Side-chain swaps in a minibinder against a Tessaracoccus AraC effector-binding domain

An arginine projected from one of the target's helices, offering a binder both a positive charge and a long aliphatic stem. It shared the site with hydrophobic side chains, acidic residues and a proline-rich loop. The target was an AraC effector-binding domain-containing protein from Tessaracoccus, and the binder had 79 residues.

Target sequence: MSDTLISSDAGWPEPALLEGEAIPTAVVRHDGVTVADLRDLFDSAYSKVALALGAQSNPPAGPAIAVYEGDVASTFSIEIGFPVDTALADPQDDIVGSELPPGPLAALTHIGPYDRLPDAWASLMGWLSTEGHTPGRRFGEIYVSEPGPDADPERLRTDLFVTLA

Starting binder: MEEEEDFDNVDMDLIWLVRSQHRYSKNEDNEVFRRRFRREARRYVRILESPRFRRAIRERLPGYEDLVEEILRFFKRFL

A model of the two together, with the target as the first chain:
Amino acid sequence: MSDTLISSDAGWPEPALLEGEAIPTAVVRHDGVTVADLRDLFDSAYSKVALALGAQSNPPAGPAIAVYEGDVASTFSIEIGFPVDTALADPQDDIVGSELPPGPLAALTHIGPYDRLPDAWASLMGWLSTEGHTPGRRFGEIYVSEPGPDADPERLRTDLFVTLA
Amino acid sequence: MEEEEDFDNVDMDLIWLVRSQHRYSKNEDNEVFRRRFRREARRYVRILESPRFRRAIRERLPGYEDLVEEILRFFKRFL
């Protein structure tokens, strides 16, 4: 498999292993957060990243992303932002350069409303177990569809991924 | 047996619930969104009240029970 996380128009309707290269991102990164903290982190982060990228003529090169790293039961790190064509060399205010991870990783595309994302995660993680893989430290979501009041929830696309240990 | 495997994903479930709470709060003035979301909010309440979910929280995510209660109270106010 040669696909990368944002390269497939059709996505991965069934769980798949990807071996592609890392994809540069521009993100706000928070370390040492808990699940409770997440409520406050996403709203300002996407706007902040998009504004900074626009000011530098380096606009988002793809959909919004969230990348988690570590143990959700304790504290973990979260990166919130966008892929970019030009990697950030130095931090810009709160915006840092990072990446969507390279392979090997597992991915699954969810088509449908967000309230069924847990079922999609269960499918992906169950498939990893069946295939004898151990989840790695990083996992995330790529919000391929632009959400909005006119969006059809049954057509929303969210790509899920998890690195392999 | 299949239902026991869902306990392994309770951390993803909790992330999803917290993010859903945020989405609800950011759209509460949008009448079209509220009408569409009512069914989803009822589902969130059923999950949050589920004994299986609560056991998974107690066993795998101890320390998050107060957050679960907070989120439950939030969604009940929307119903």

All structures and outcomes here were computed predictions, not laboratory measurements. In the starting model, binder V18, H22 and E70 surrounded that arginine, target R39. The binder's first helix supplied most of the interface, while its second reached target D115 and the proline-rich loop. Each mutant was made from the incumbent, the best binder so far, and compared with it.

Swapping F to Y at position 37 left predicted affinity about the same. The phenylalanine, on the second helix, had no steady partner, whereas tyrosine touched target P147 and P153 and hydrogen-bonded to the backbone of G148 and A151. Losses elsewhere, including binder R19's salt bridge to target E141, may have offset this. The swap was not kept.

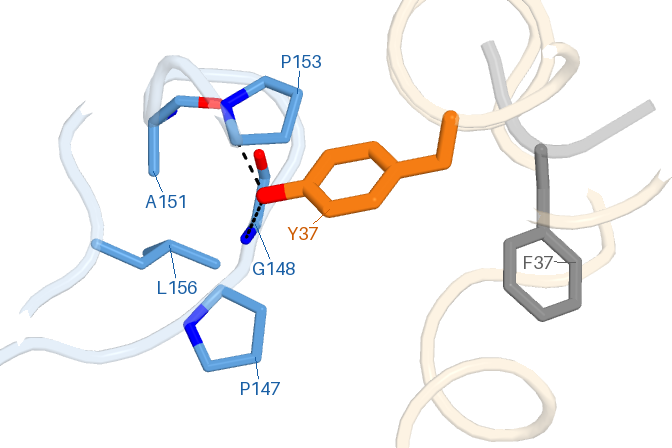
F to Y at position 37, with the old side chain gray, the new one orange, and target P147, G148, A151 and P153 blue. Each close-up shows one of several predicted models, with close polar atoms joined by dashes; the description keeps to bonds found in a majority of the models.

With R to Y at position 19, the mutant came out far behind in the prediction. From the first helix, arginine had lain against target F42, paired with E141 and hydrogen-bonded to Y143. The mutant could not be placed reliably, perhaps because a rigid, neutral ring could not replace that flexible cation.

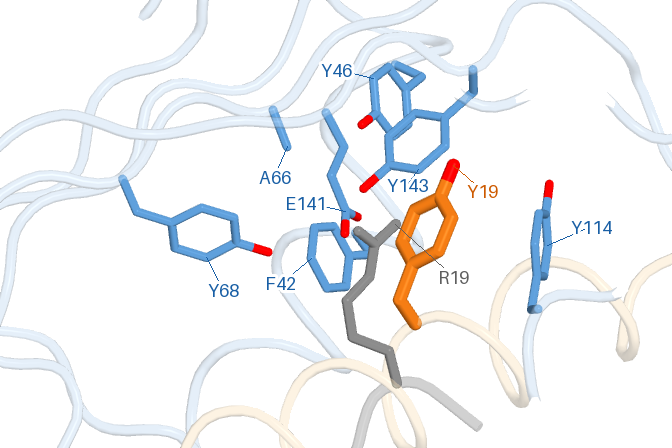
R to Y at position 19, with target F42, Y68, E141 and Y143.

The predicted effect of E to Q at position 70 was neutral, and the incumbent stayed. On the fourth helix, a salt bridge to target R39 dwindled to a glancing touch, suggesting that the charge was dispensable.

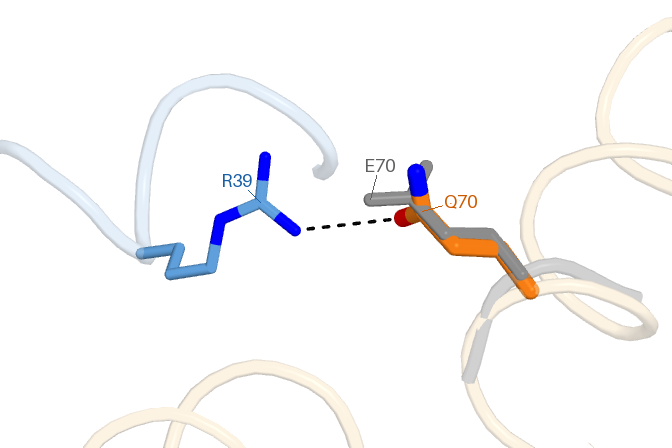
E to Q at position 70, with target R39.

Changing L to M at position 61 increased predicted affinity. This loop leucine had touched only target A73, while methionine also reached V72, its longer, flexible chain plausibly covering the small hydrophobic patch better. The mutant became the incumbent.

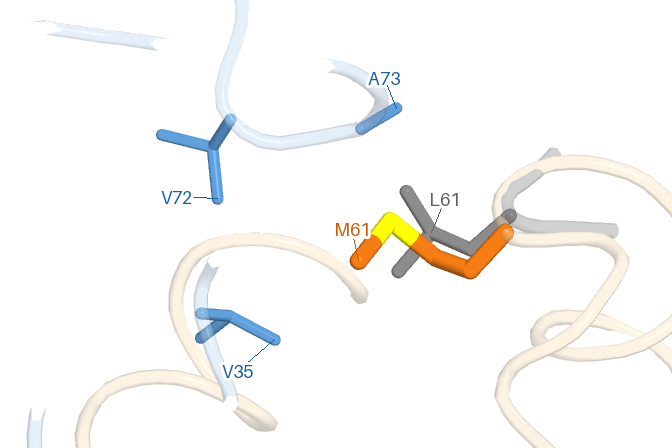
L to M at position 61, with target V35, V72 and A73.

The next mutant combined W to Y at position 16, V to M at 18, R to L at 39 and Y to V at 44, and was expected to be a much weaker binder. In the incumbent, W16 had rested on target Y114, L117 and P118, and V18 on target L38 and R39. The binder's own R39 and Y44 had both engaged target D115. No dependable binding mode emerged, and no single swap could be blamed.

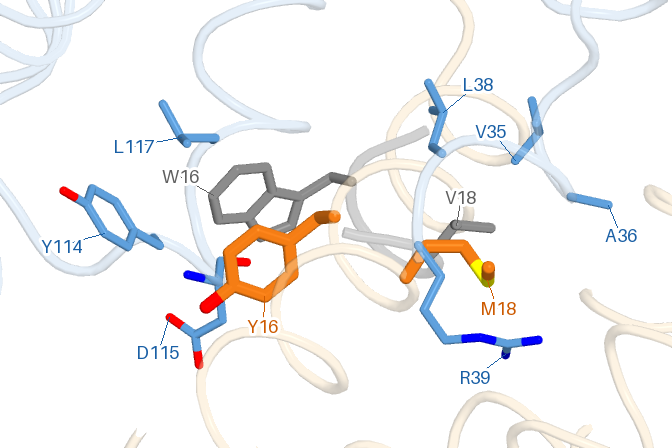
W to Y at position 16 and V to M at 18, with target L38, R39, Y114 and L117.

Together, N to F at position 9, M to Q at 61, L to Q at 67 and E to D at 70 had a strongly negative predicted effect. The old residues had met target M125, the V72–A73 patch, A36 and R39, respectively. Putting polar amides at hydrophobic contacts may have hurt, but the mutant's placement was uncertain and the swaps were not separated.

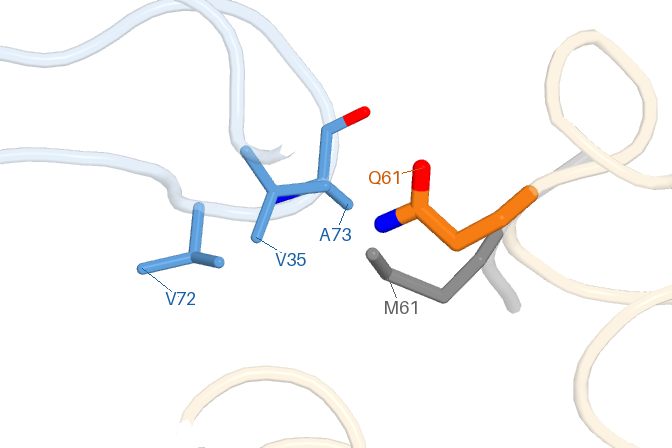
M to Q at position 61, laid onto the earlier design's pose, with target V35, V72 and A73.

R to K at position 36 came out level in the prediction and was not adopted. Lysine kept arginine's hydrogen bond to the backbone of target P149, added one to A151 and touched P153. Binder R19 lost its salt bridge to target E141, however, possibly cancelling the gain.

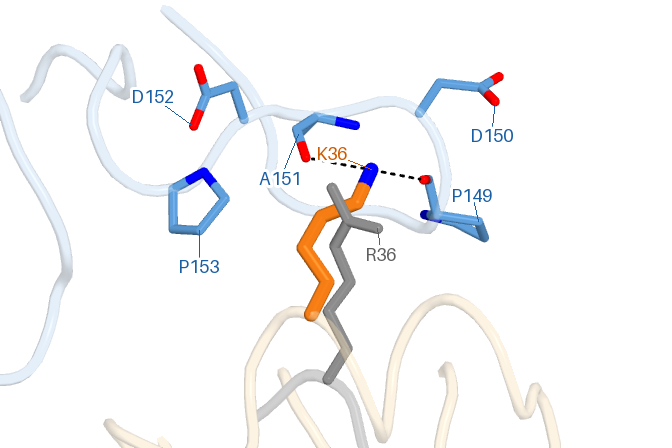
R to K at position 36, with target P149, A151 and P153.

After M to V at position 12, predicted affinity was essentially unchanged, so methionine stayed. The shorter valine gave up target F139 but still leaned on W121, which was apparently enough for this first-helix position.

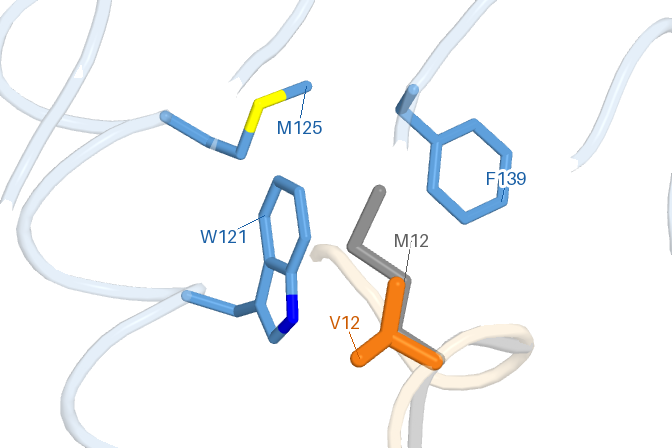
M to V at position 12, with target W121, M125 and F139.

Swapping E to L at position 70 sharply decreased predicted affinity. Glutamate had paired with target R39, and the mutant had no convincing docked arrangement. Since glutamine had been tolerated, lost polarity seemed a likelier cause than lost charge.

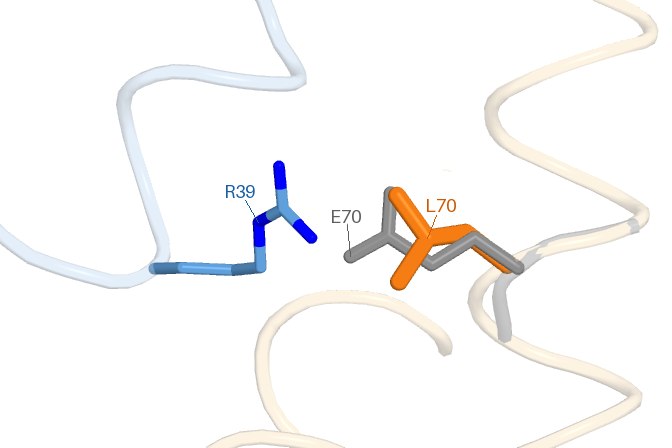
E to L at position 70, laid onto the earlier design's pose, with target R39.

F to Y at position 37 was tried again, now alongside M61, and came out ahead in the prediction. Both rings lay against target P153, so the local contacts did not explain the gain. Elsewhere, binder W16 acquired a hydrogen bond to target E141, and binder M12 shifted from target F139 to P118. The swap was carried forward, its value apparently dependent on the surrounding sequence.

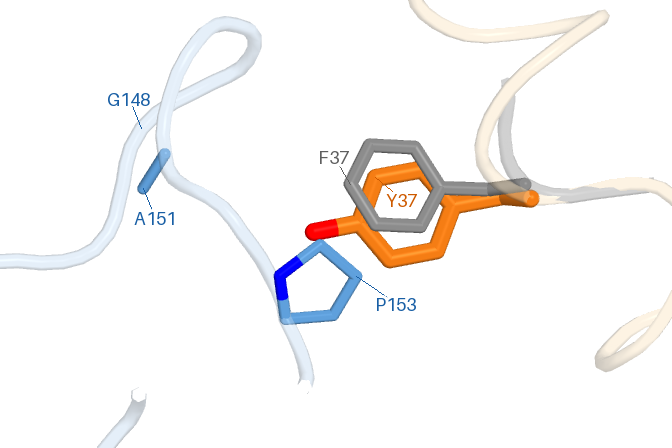
F to Y at position 37, with target G148, A151 and P153.

The predicted effect of R to Y at position 36 was negative. In this incumbent, arginine had hydrogen-bonded to the backbone of target D150 and A151, while tyrosine retained only the contact with P153. The loop's carbonyls probably suited a flexible, positive donor such as arginine or lysine.

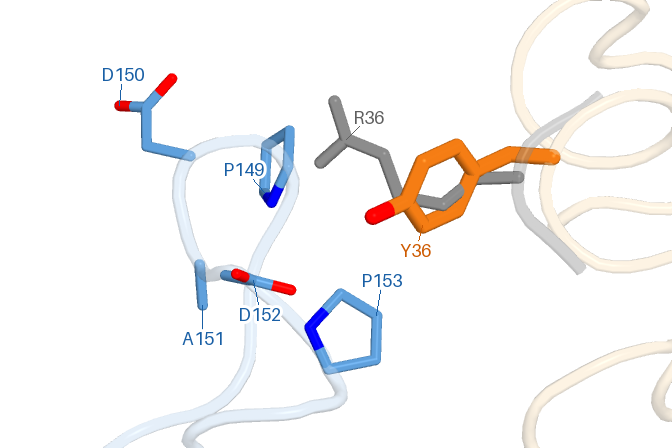
R to Y at position 36, with target D150, A151 and P153.

Repeating E to Q at position 70 made no clear difference to predicted affinity, and glutamate remained. Glutamine had no lasting target contact, again suggesting that the bridge to target R39 mattered little.

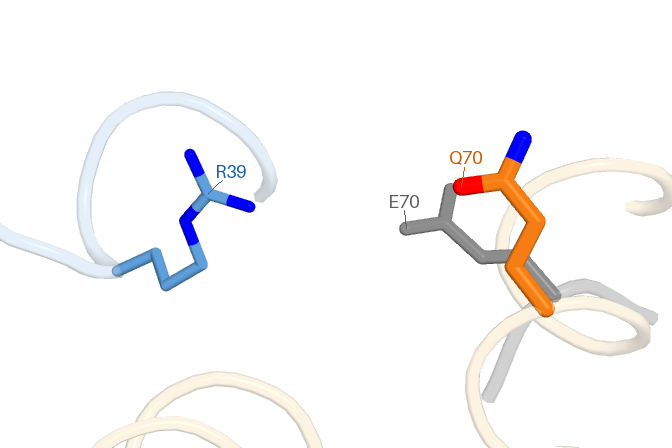
E to Q at position 70, with target R39.

With D to H at position 13, the mutant was expected to be a stronger binder and became the incumbent. Both side chains touched target P118, but binder N9 now hydrogen-bonded to that proline's backbone, and binder R23 and N30 reached the proline-rich loop. A ring may have suited P118 better, and removing a negative charge near target D119 may also have helped.

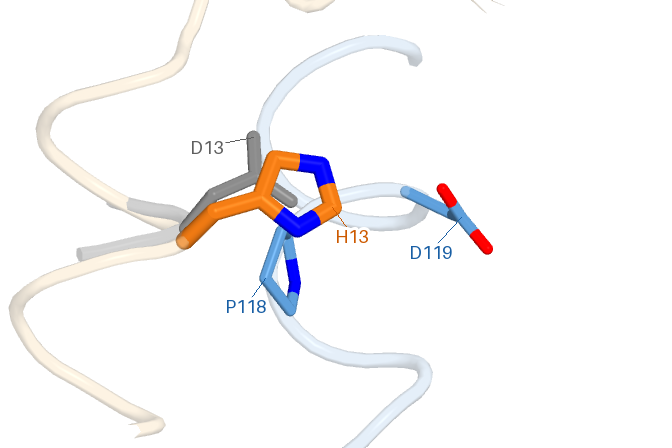
D to H at position 13, with target P118 and D119.

V to F at position 18 fell far behind in the prediction. Valine had sat against target V35 and R39, and phenylalanine added A36 and L38, but binder Q21 lost its hydrogen bond to target R39. Despite touching more, the ring was probably too bulky for this part of the first helix.

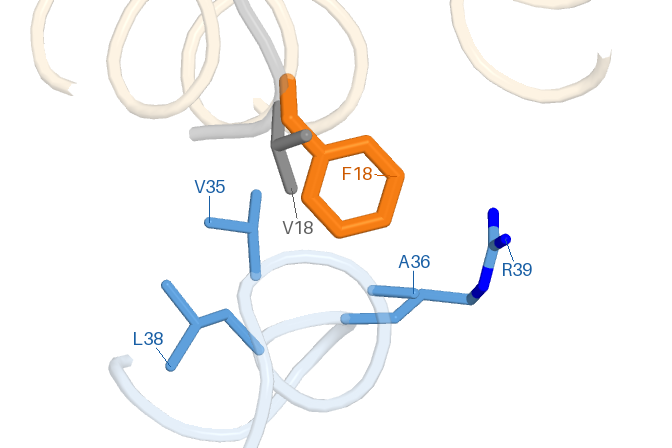
V to F at position 18, with target V35, A36, L38 and R39.

Changing L to W at position 67 left the prediction about even. From the fourth helix, tryptophan kept leucine's contact with target A36 and extended to R39. Bulk seemed tolerated here without being useful, and leucine was retained.

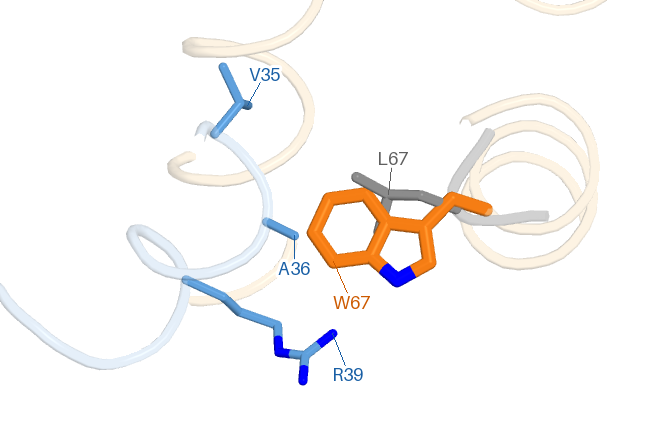
L to W at position 67, with target V35, A36 and R39.

With M to N at position 12, predicted affinity decreased steeply. Methionine had nestled against target P118 and W121, whereas asparagine only grazed W121. Given that valine had been acceptable, the position appeared to need hydrophobicity more than length.

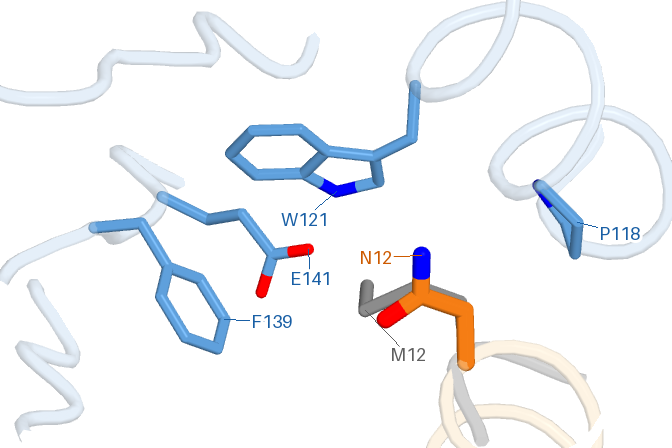
M to N at position 12, with target P118, W121 and F139.

A mutant carrying E to D at position 3, H to R at 22, N to Y at 27 and E to S at 40 came out ahead in the prediction and was kept. Position 3 had no steady target contact either way. At 22, a hydrogen bond to target D43 became a salt bridge, and at 27 tyrosine settled onto target P149, which asparagine had only brushed. At 40, serine replaced a like-charge encounter with target D115 by a hydrogen bond. Each interface change made chemical sense, but none was tested alone.

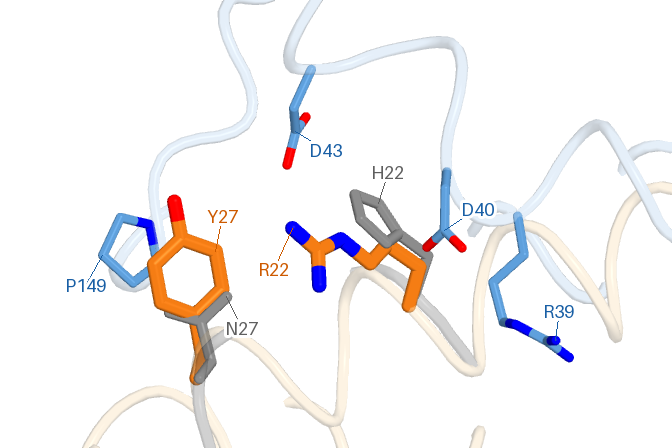
H to R at position 22 and N to Y at 27, with target R39, D43 and P149.

That mutant was the best overall, far ahead of the start in the prediction. It carried the new residues D3, H13, R22, Y27, Y37, S40 and M61.

Final binder: MEDEEDFDNVDMHLIWLVRSQRRYSKYEDNEVFRRRYRRSARRYVRILESPRFRRAIRERMPGYEDLVEEILRFFKRFL

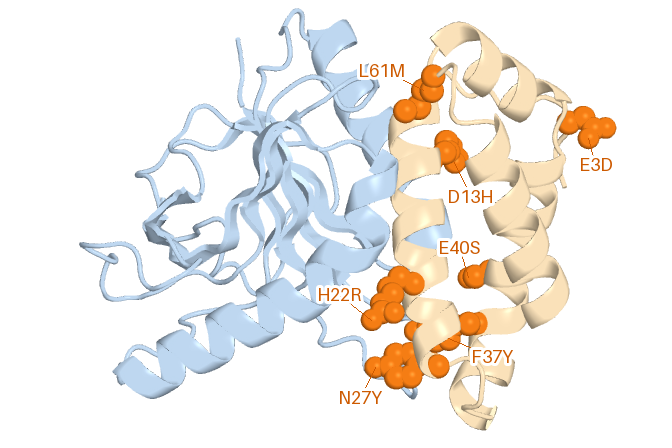
The final complex, with the target pale blue, the binder pale orange and side chains that differ from the start as orange spheres.

The predictions favored an interface carried by the binder's first helix, with a hydrophobic residue at 12 against target W121, a compact one at 18 beside target R39, and arginine at 19 reaching target E141 and Y143. Binder I15 and W16 were central in the models, though neither was swapped alone. Around this core, the preferences were histidine at 13, methionine at 61, tyrosine at 37 once M61 was present, a flexible cation at 36 and a polar residue at 70. Binder R22, Y27 and S40 were supported only as part of a group. The choices to avoid, by these predictions, were aromatic rings like those tried at 18, 19 and 36, a small polar residue at 12, and leucine at 70.